Editing a minibinder against a Pyrobaculum DUF3194 protein

The target is a DUF3194 domain-containing protein from Pyrobaculum.

Target sequence: MRLTRSLHGLREGRRLREGDSLDEAEYISSQVVKYLEKKLGETAKHILVTVTYTEDGVEVEVDVDASVLVDDAYLQKVVDEAAELGVCLADLIKEKGWPLAENDSEVCWKS

Starting binder sequence: PSEYVEVKVEGNVITLILKKGYTSDDIKEALREVFIKKPFKGPLRLILISEDENGNLVVRNVPVRLEGPVYYFINPDEPNKRFAIRRIEKEQ

Co-folded model of the target and the binder:
Amino acid sequence: MRLTRSLHGLREGRRLREGDSLDEAEYISSQVVKYLEKKLGETAKHILVTVTYTEDGVEVEVDVDASVLVDDAYLQKVVDEAAELGVCLADLIKEKGWPLAENDSEVCWKS
Amino acid sequence: PSEYVEVKVEGNVITLILKKGYTSDDIKEALREVFIKKPFKGPLRLILISEDENGNLVVRNVPVRLEGPVYYFINPDEPNKRFAIRRIEKEQ
């Protein structure tokens, strides 16, 4: 399946590994997986979400191996939305700090 | 236990922290050790945390499917080679 990547400008990505960065990265990747599972269900045969913290920001890559019965345009839309969710969460955590309050993430979820 | 892999298990989420120098065999051995210690129920998630050659933190999240008594994994470092670990049920 087509890899989707969003490179978004956290130009202050230095020291992303300090403190609780591992917990927030696990959170972000898990939320992206949860979104993909919600939208694709059993048609997603394999999911791989990669979150990379660089000095310039956070990159989210989504790889999905889906049933041939899934519409290609729909699959691409879902993959793009999942990547956007990941970046949205990363930006939100930078703005509000880690950990997020229980309802803070709702702003990032589509539909 | 490999010196290149640190393991964290919380519920059905297995996290492997991969230090420079790790190999695919280190991942497989770490997973075998996890399954010896804990009988899992239902689907699992495998999370791999590593650094790339530039020092960037890379987090890979791989949901793991359960089919019958067997968990099937995709190793992101060898995506064409899947491996399977039979679920271990403790006596009782």

Nothing here was tested at the bench, so all structures and effects on binding are a model's predictions.

R45K in the binder, compared with the running best (for now, the starting design), produces looser predicted binding. The binder's Arg45 sits in strand 3 and only grazes the target's Ser30. Lysine keeps the charge but has a shorter reach and fewer hydrogen-bond donors. The variant has no reliable modelled placement, however, and so faint an original contact doesn't explain the loss.

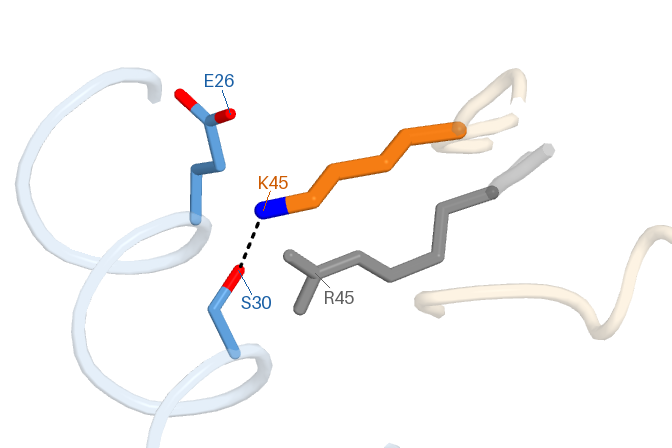
R45K near the target's Glu26 and Ser30, with the old side chain in gray, the new one in orange and target residues in blue. Throughout, dashed lines are the polar contacts of just the one model drawn; the text counts only contacts that most of the models share.

The K8R+N56V variant's affinity probably sinks below the running best. The binder's Lys8, in strand 1, forms salt bridges with the target's Asp23 and Glu26, while its Asn56, in strand 4, rests against the target's Thr54. Arginine changes the geometry of the charge, and valine replaces a polar amide with a branched hydrocarbon. The docking is too uncertain to read new contacts, and either edit could be responsible.

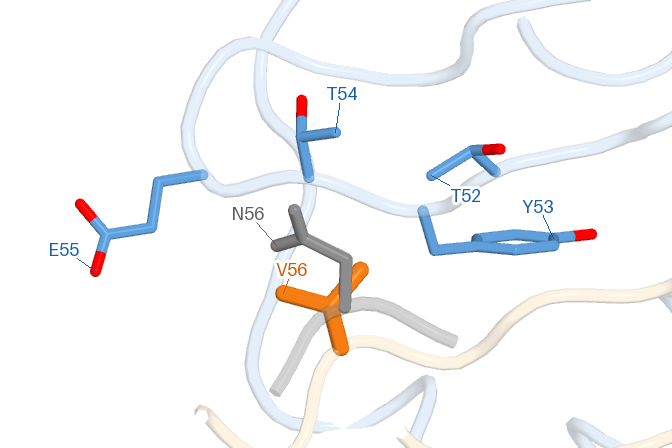
N56V beside the target's Thr52, Tyr53, Thr54 and Glu55.

In terms of binding the target, N56Q presumably makes the binder inferior to the running best. Glutamine carries the same amide one carbon farther out, which might fit less well against the target's Thr54 in this design. That is only a guess, since this variant also fails to settle into a trustworthy pose.

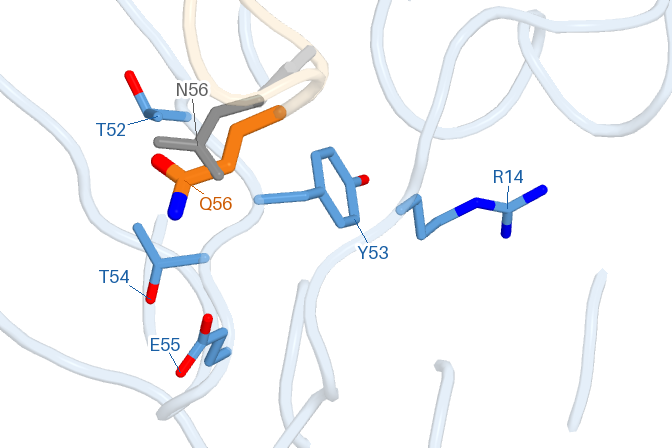
N56Q with the target's Arg14 and Thr52 through Glu55.

Applied to this binder, K8Q+R60M is predicted to be detrimental to binding. Glutamine cannot make Lys8's salt bridges to the target's Asp23 and Glu26, and methionine replaces a strand 4 arginine that lies against the target's Thr50. Removing two positive charges could weaken attraction to an acidic target, but the new contacts are unresolved and the edits can't be separated.

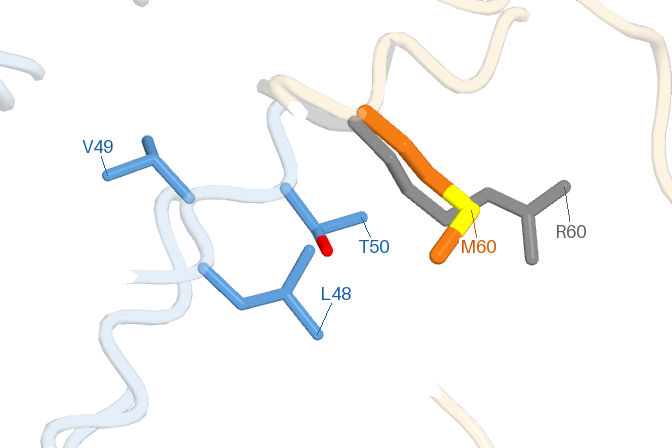
R60M next to the target's Leu48, Val49 and Thr50.

Introducing N54K+I74P is expected to raise binding to the target by a large margin. Binder position 54 is in a loop and makes no lasting target contact as either asparagine or lysine. The binder's Ile74, in strand 6, leans on the target's Head-group imidazole at His46, a contact that proline gives up. Direct contacts therefore don't explain the gain. Proline restricts the backbone and may change how the binder presents its sheet, though this pair alone can't assign the credit. Both edits go into the running best.

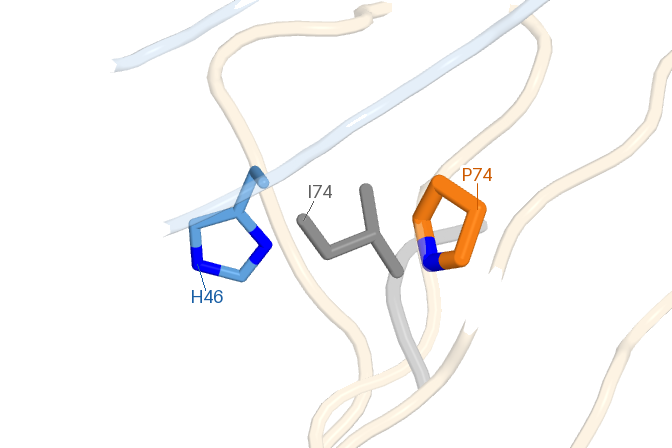
I74P near the target's His46.

The R82E form of the binder is predicted to grip the target more tightly. Arg82, in binder strand 7, packs against and hydrogen-bonds to the target's His46 and forms a salt bridge with its Asp65. Glutamate holds none of these contacts.

The interface also shifts elsewhere. The binder's Lys8 regains salt bridges to the target's Asp23 and Glu26, and its Thr15 picks up a hydrogen bond to that same glutamate. Meanwhile, binder residues Arg45, Arg60 and Asn61 lose contacts with the target's Glu37, Leu48 and Ser30, respectively. One reading is that releasing the arginine lets the binder settle more favorably against the acidic face of the target's helix. R82E is carried forward.

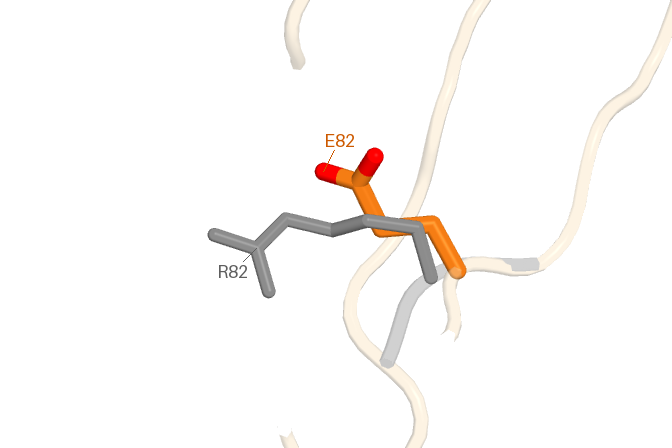
R82E, with the old binder laid onto the new pose and no target residue close enough to draw.

K54G in the binder, compared with the running best, produces roughly equivalent predicted binding. Neither side chain at this loop position stays in touch with the target, although the binder's Lys8 adds some packing against the target's Glu26. Since the lysine at 54 seems dispensable, I74P becomes the likelier source of the earlier jump, though it is never tested alone. The running best keeps Lys54.

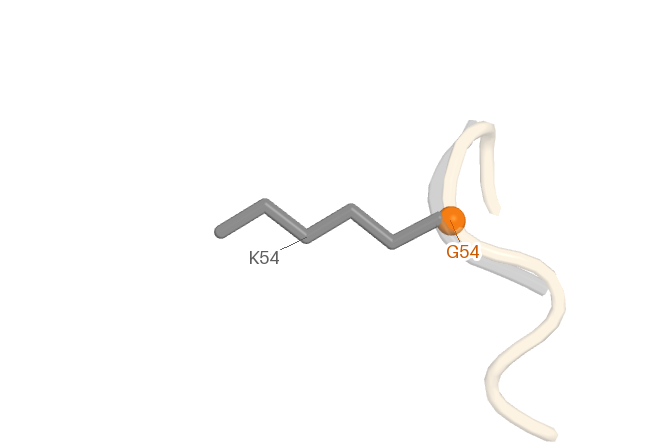
K54G, with no target residue near enough to be shown.

The R45K+N56L variant's affinity probably sinks far below the running best. By now the binder's Arg45 lies against the target's Val33 and hydrogen-bonds to the backbone of the target's Ile47. Lysine trades both for a salt bridge with the target's Glu37. Leucine at binder position 56 keeps the contact with the target's Thr54 and adds Thr52.

Elsewhere, the binder's Pro63 gains contacts with the target's Ile47 and Leu48, but its Asn61 loses both its hydrogen bond and its packing with the target's Ser29. The new salt bridge may be poor compensation for these lost hydrogen bonds. R45K was also unfavorable alone, but the leucine could share the blame.

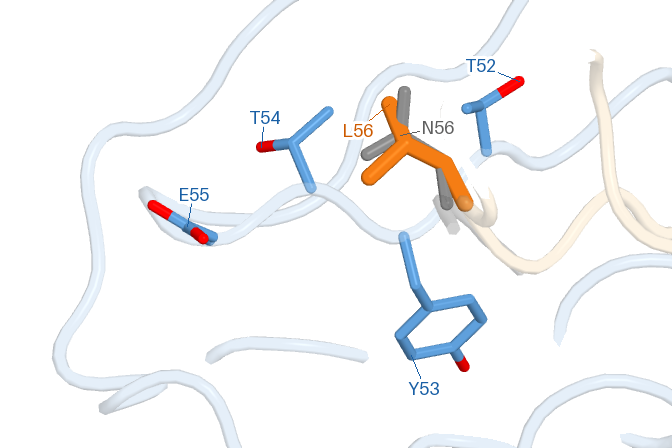
N56L alongside the target's Thr52, Tyr53, Thr54 and Glu55.

In terms of binding the target, K8Q+N56Y presumably leaves the binder inferior to the running best. Gln8 only brushes the target's Asp23 and Glu26, where lysine made salt bridges. The binder's Tyr56 spreads well beyond the original Thr54 contact, reaching the target's Arg14, Arg15, Tyr53 and Glu55. The wider footprint may fail to repay the lost charge pairing, or the ring may itself be a poor fit.

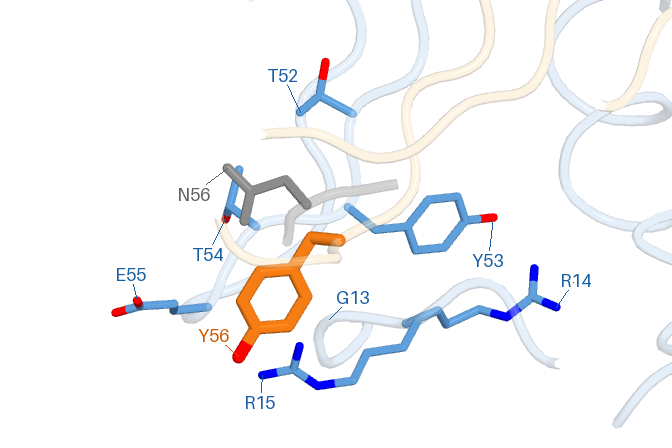
N56Y among the target's Gly13 to Arg15 and Thr52 to Glu55.

Applied to this binder, N61S+P63Y is predicted to be detrimental to binding. Both positions are in strand 4. Asn61 hydrogen-bonds to the target's Ser29 and packs against Ser29 and Val33, whereas the shorter serine keeps only the backbone hydrogen bond to the target's Val49. Tyr63 exchanges proline's contact with the target's His46 for contacts with its Glu37 and Ile47. It also bonds to that isoleucine's backbone, plausibly using the amide hydrogen that proline lacks.

The binder's Arg60, Pro74 and Glu82 gain contacts around the target's His46 and Leu48, but its Lys8, Thr15 and Ile17 lose their links to the target's Asp23, Glu26 and Leu22, respectively. Extending the strand pairing seems not to make up for a weaker hold on the helix.

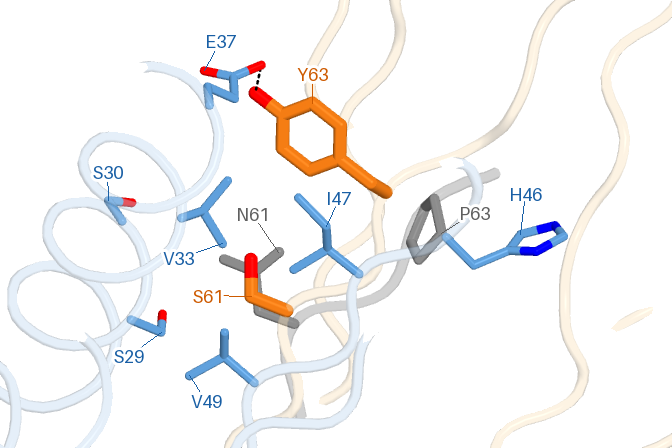
N61S+P63Y with the target's Ser29, Ser30, Val33, Glu37, His46, Ile47 and Val49.

Introducing E51D+G55Y is expected to lower binding to the target sharply. Binder position 51, in strand 3, has no persistent target contact before or after. Gly55, at the start of strand 4, has none either, while tyrosine there reaches the target's Thr52 and Thr54. The binder's Pro63 also picks up the target's Ile47, but its Asn56 loses the target's Thr54 and its Leu57 loses the target's Leu16. Glycine allows backbone angles that suit tight turns, so replacing it may distort this hairpin, though the shorter acid at 51 could matter too.

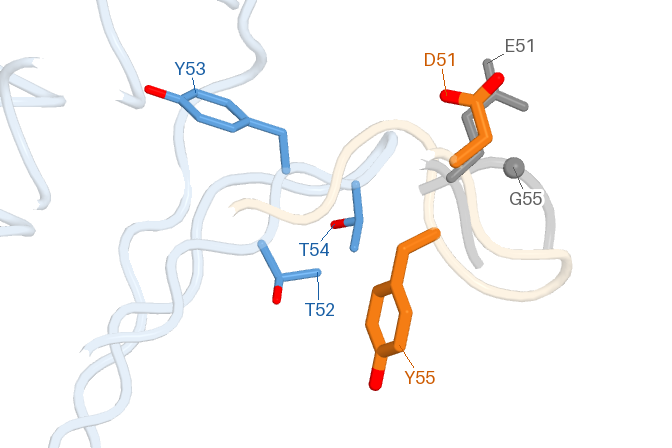
E51D+G55Y near the target's Thr52, Tyr53 and Thr54, with the old binder laid onto the new pose.

The L57V form of the binder is predicted to grip the target about as tightly as the running best. Leu57, in strand 4, nestles against the target's Leu16, Leu22 and Tyr53 and shares a backbone hydrogen bond with that tyrosine. Valine no longer reaches Leu22 but keeps the rest, suggesting that a smaller hydrophobic residue well suited to strands is enough. Leu57 stays in the running best.

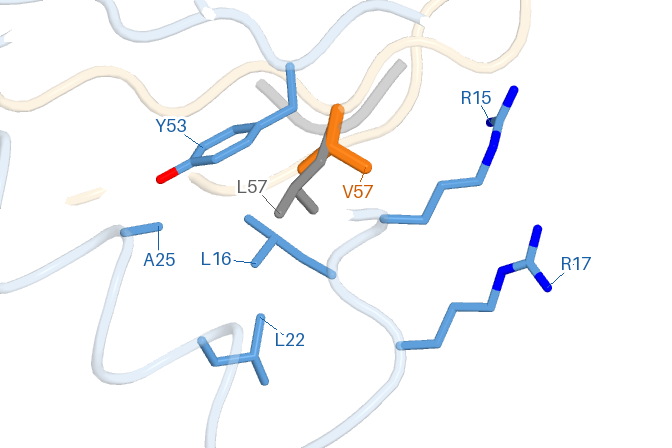
L57V surrounded by the target's Arg15, Leu16, Arg17, Leu22, Ala25 and Tyr53.

I47L+L57I in the binder, compared with the running best, produces looser predicted binding. Binder position 47, in strand 3, packs against the target's Glu26 as either isomer. Ile57 keeps the same contacts valine did, so missing the target's Leu22 is unlikely to be the whole explanation.

The binder's Thr15 loses its hydrogen bond to the target's Glu26, and its Val62 comes off the target's Leu48. The binder's Arg45 also swaps its bond to the target's Ile47 backbone for a salt bridge with Glu37. Altered branching at 47 may disturb these contacts, but that edit isn't isolated.

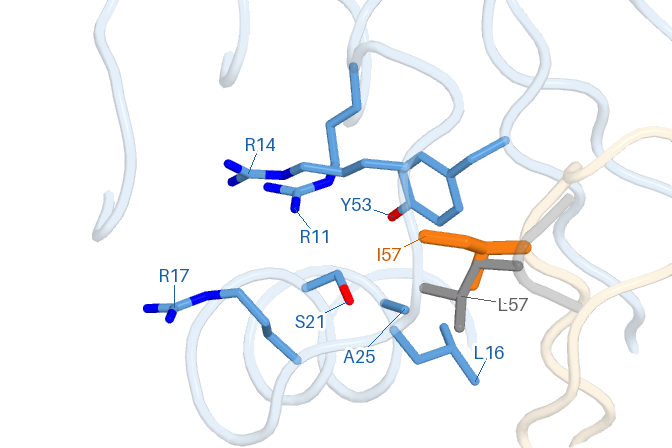
L57I with the target's Arg11, Arg14, Leu16, Arg17, Ser21, Ala25 and Tyr53.

The T15K+N56E variant's affinity probably falls below the running best. Thr15, in binder strand 2, both packs against and hydrogen-bonds to the target's Glu26. Lysine keeps the packing and forms a salt bridge with the target's Asp23, but the hydrogen bond disappears, along with both salt bridges from the binder's Lys8. The two lysines may be competing for one acidic patch. The binder's Glu56 still touches the target's Thr54, though it brings a negative charge near the target's Glu55, and the binder's Leu57 slips off the target's Leu16.

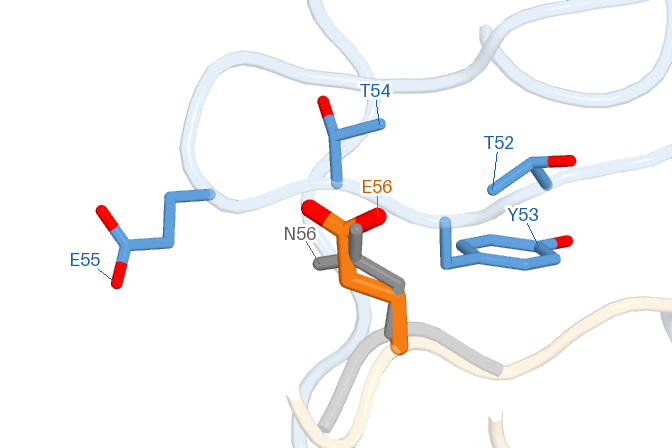
N56E beside the target's Thr52, Tyr53, Thr54 and Glu55.

In terms of binding the target, R32K+I47K presumably makes the binder far inferior to the running best. Position 32, in the binder's first helix, has no stable target contact with either residue. Lys47 keeps isoleucine's packing against the target's Glu26 and adds a hydrogen bond to its Ser30, but forms no salt bridge.

The binder's Leu57 gains the target's Ser21, while its Lys8 loses the target's Asp23, its Ile17 loses the target's Leu22, and its Arg45 loses the target's Ile47 backbone. Putting an unpaired charge in a packed position is a plausible cause, although R32K could contribute indirectly.

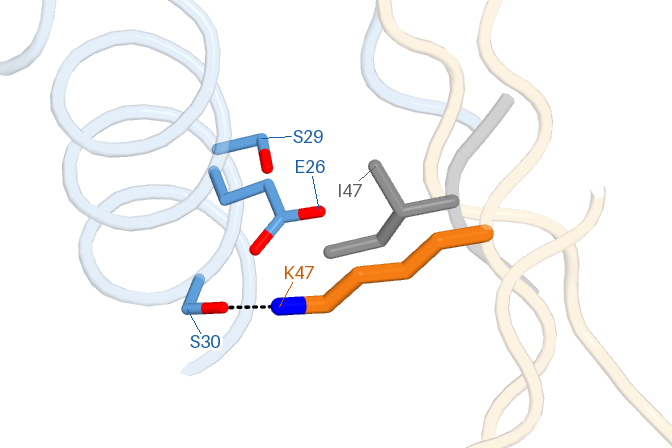
I47K facing the target's Glu26, Ser29 and Ser30.

Applied to this binder, N56Q+R60K is predicted to be about neutral for binding. The binder's Gln56 still rests on the target's Thr54, and its Lys60 on the target's Thr50, so both edits preserve the chemistry and the contact. N56Q alone was unfavorable in the starting design, which suggests that its effect depends on the surrounding sequence, possibly including Lys60. Neither edit is kept.

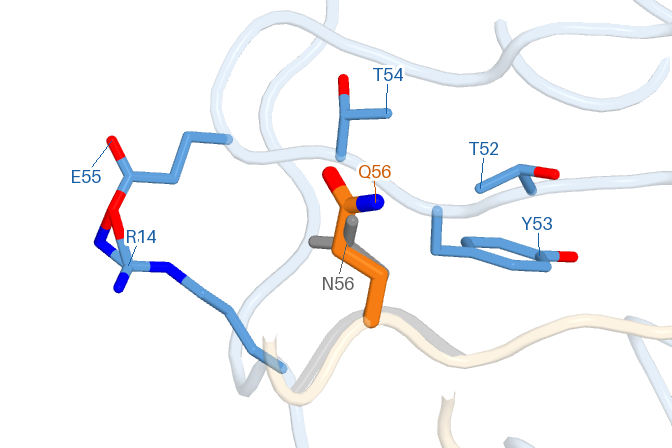
N56Q near the target's Arg14 and Thr52 through Glu55.

The best design overall carries N54K+I74P+R82E. It is predicted to bind far better than the starting design, with a confidently modelled interface.

Final binder sequence: PSEYVEVKVEGNVITLILKKGYTSDDIKEALREVFIKKPFKGPLRLILISEDEKGNLVVRNVPVRLEGPVYYFPNPDEPNKEFAIRRIEKEQ

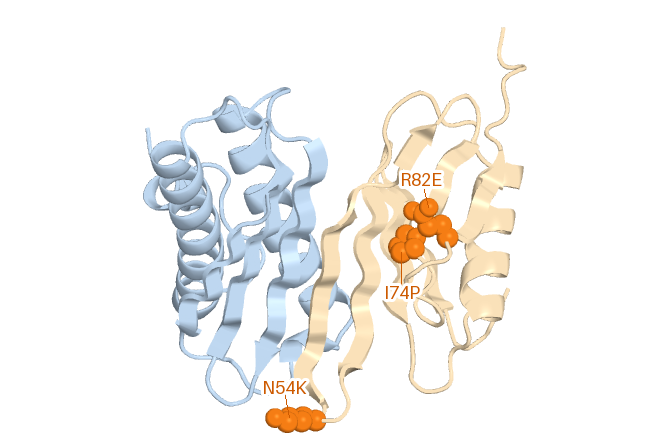
The whole final complex, with the target in pale blue, the binder in pale orange and the side chains that differ from the start as orange spheres.

For this target, the predictions favor a binder that pairs with its exposed strand while holding the neighboring helix. Binder residues 57, 59 and 61 make backbone hydrogen bonds to the target's Tyr53, Val51 and Val49. Hydrophobic side chains at binder positions 17, 49, 57 and 59 cover the patch formed by the target's Leu16, Leu22, Ala25 and Tyr53, with leucine or valine acceptable at 57. Along the helix, the favored arrangement has binder Lys8 paired with the target's Asp23 and Glu26, binder Thr15 and Ile47 against Glu26, and binder Asn61 at the target's Ser29 and Val33. The binder's Arg45 ties the helix to the strand through the target's Val33 and Ile47 backbone.

At the margins, the predictions favor proline at binder position 74 and glutamate at 82, though neither steadily touches the target. They tolerate glycine at 54, and glutamine at 56 together with lysine at 60. They disfavor lysine at 45 and, on the less certain evidence of paired edits, losing Lys8 or Asn61, placing lysine at 15 or 47, and adding bulky hydrophobic groups at 55 or 56. An extra contact appears to be worth little when it costs the binder its existing hold on the helix.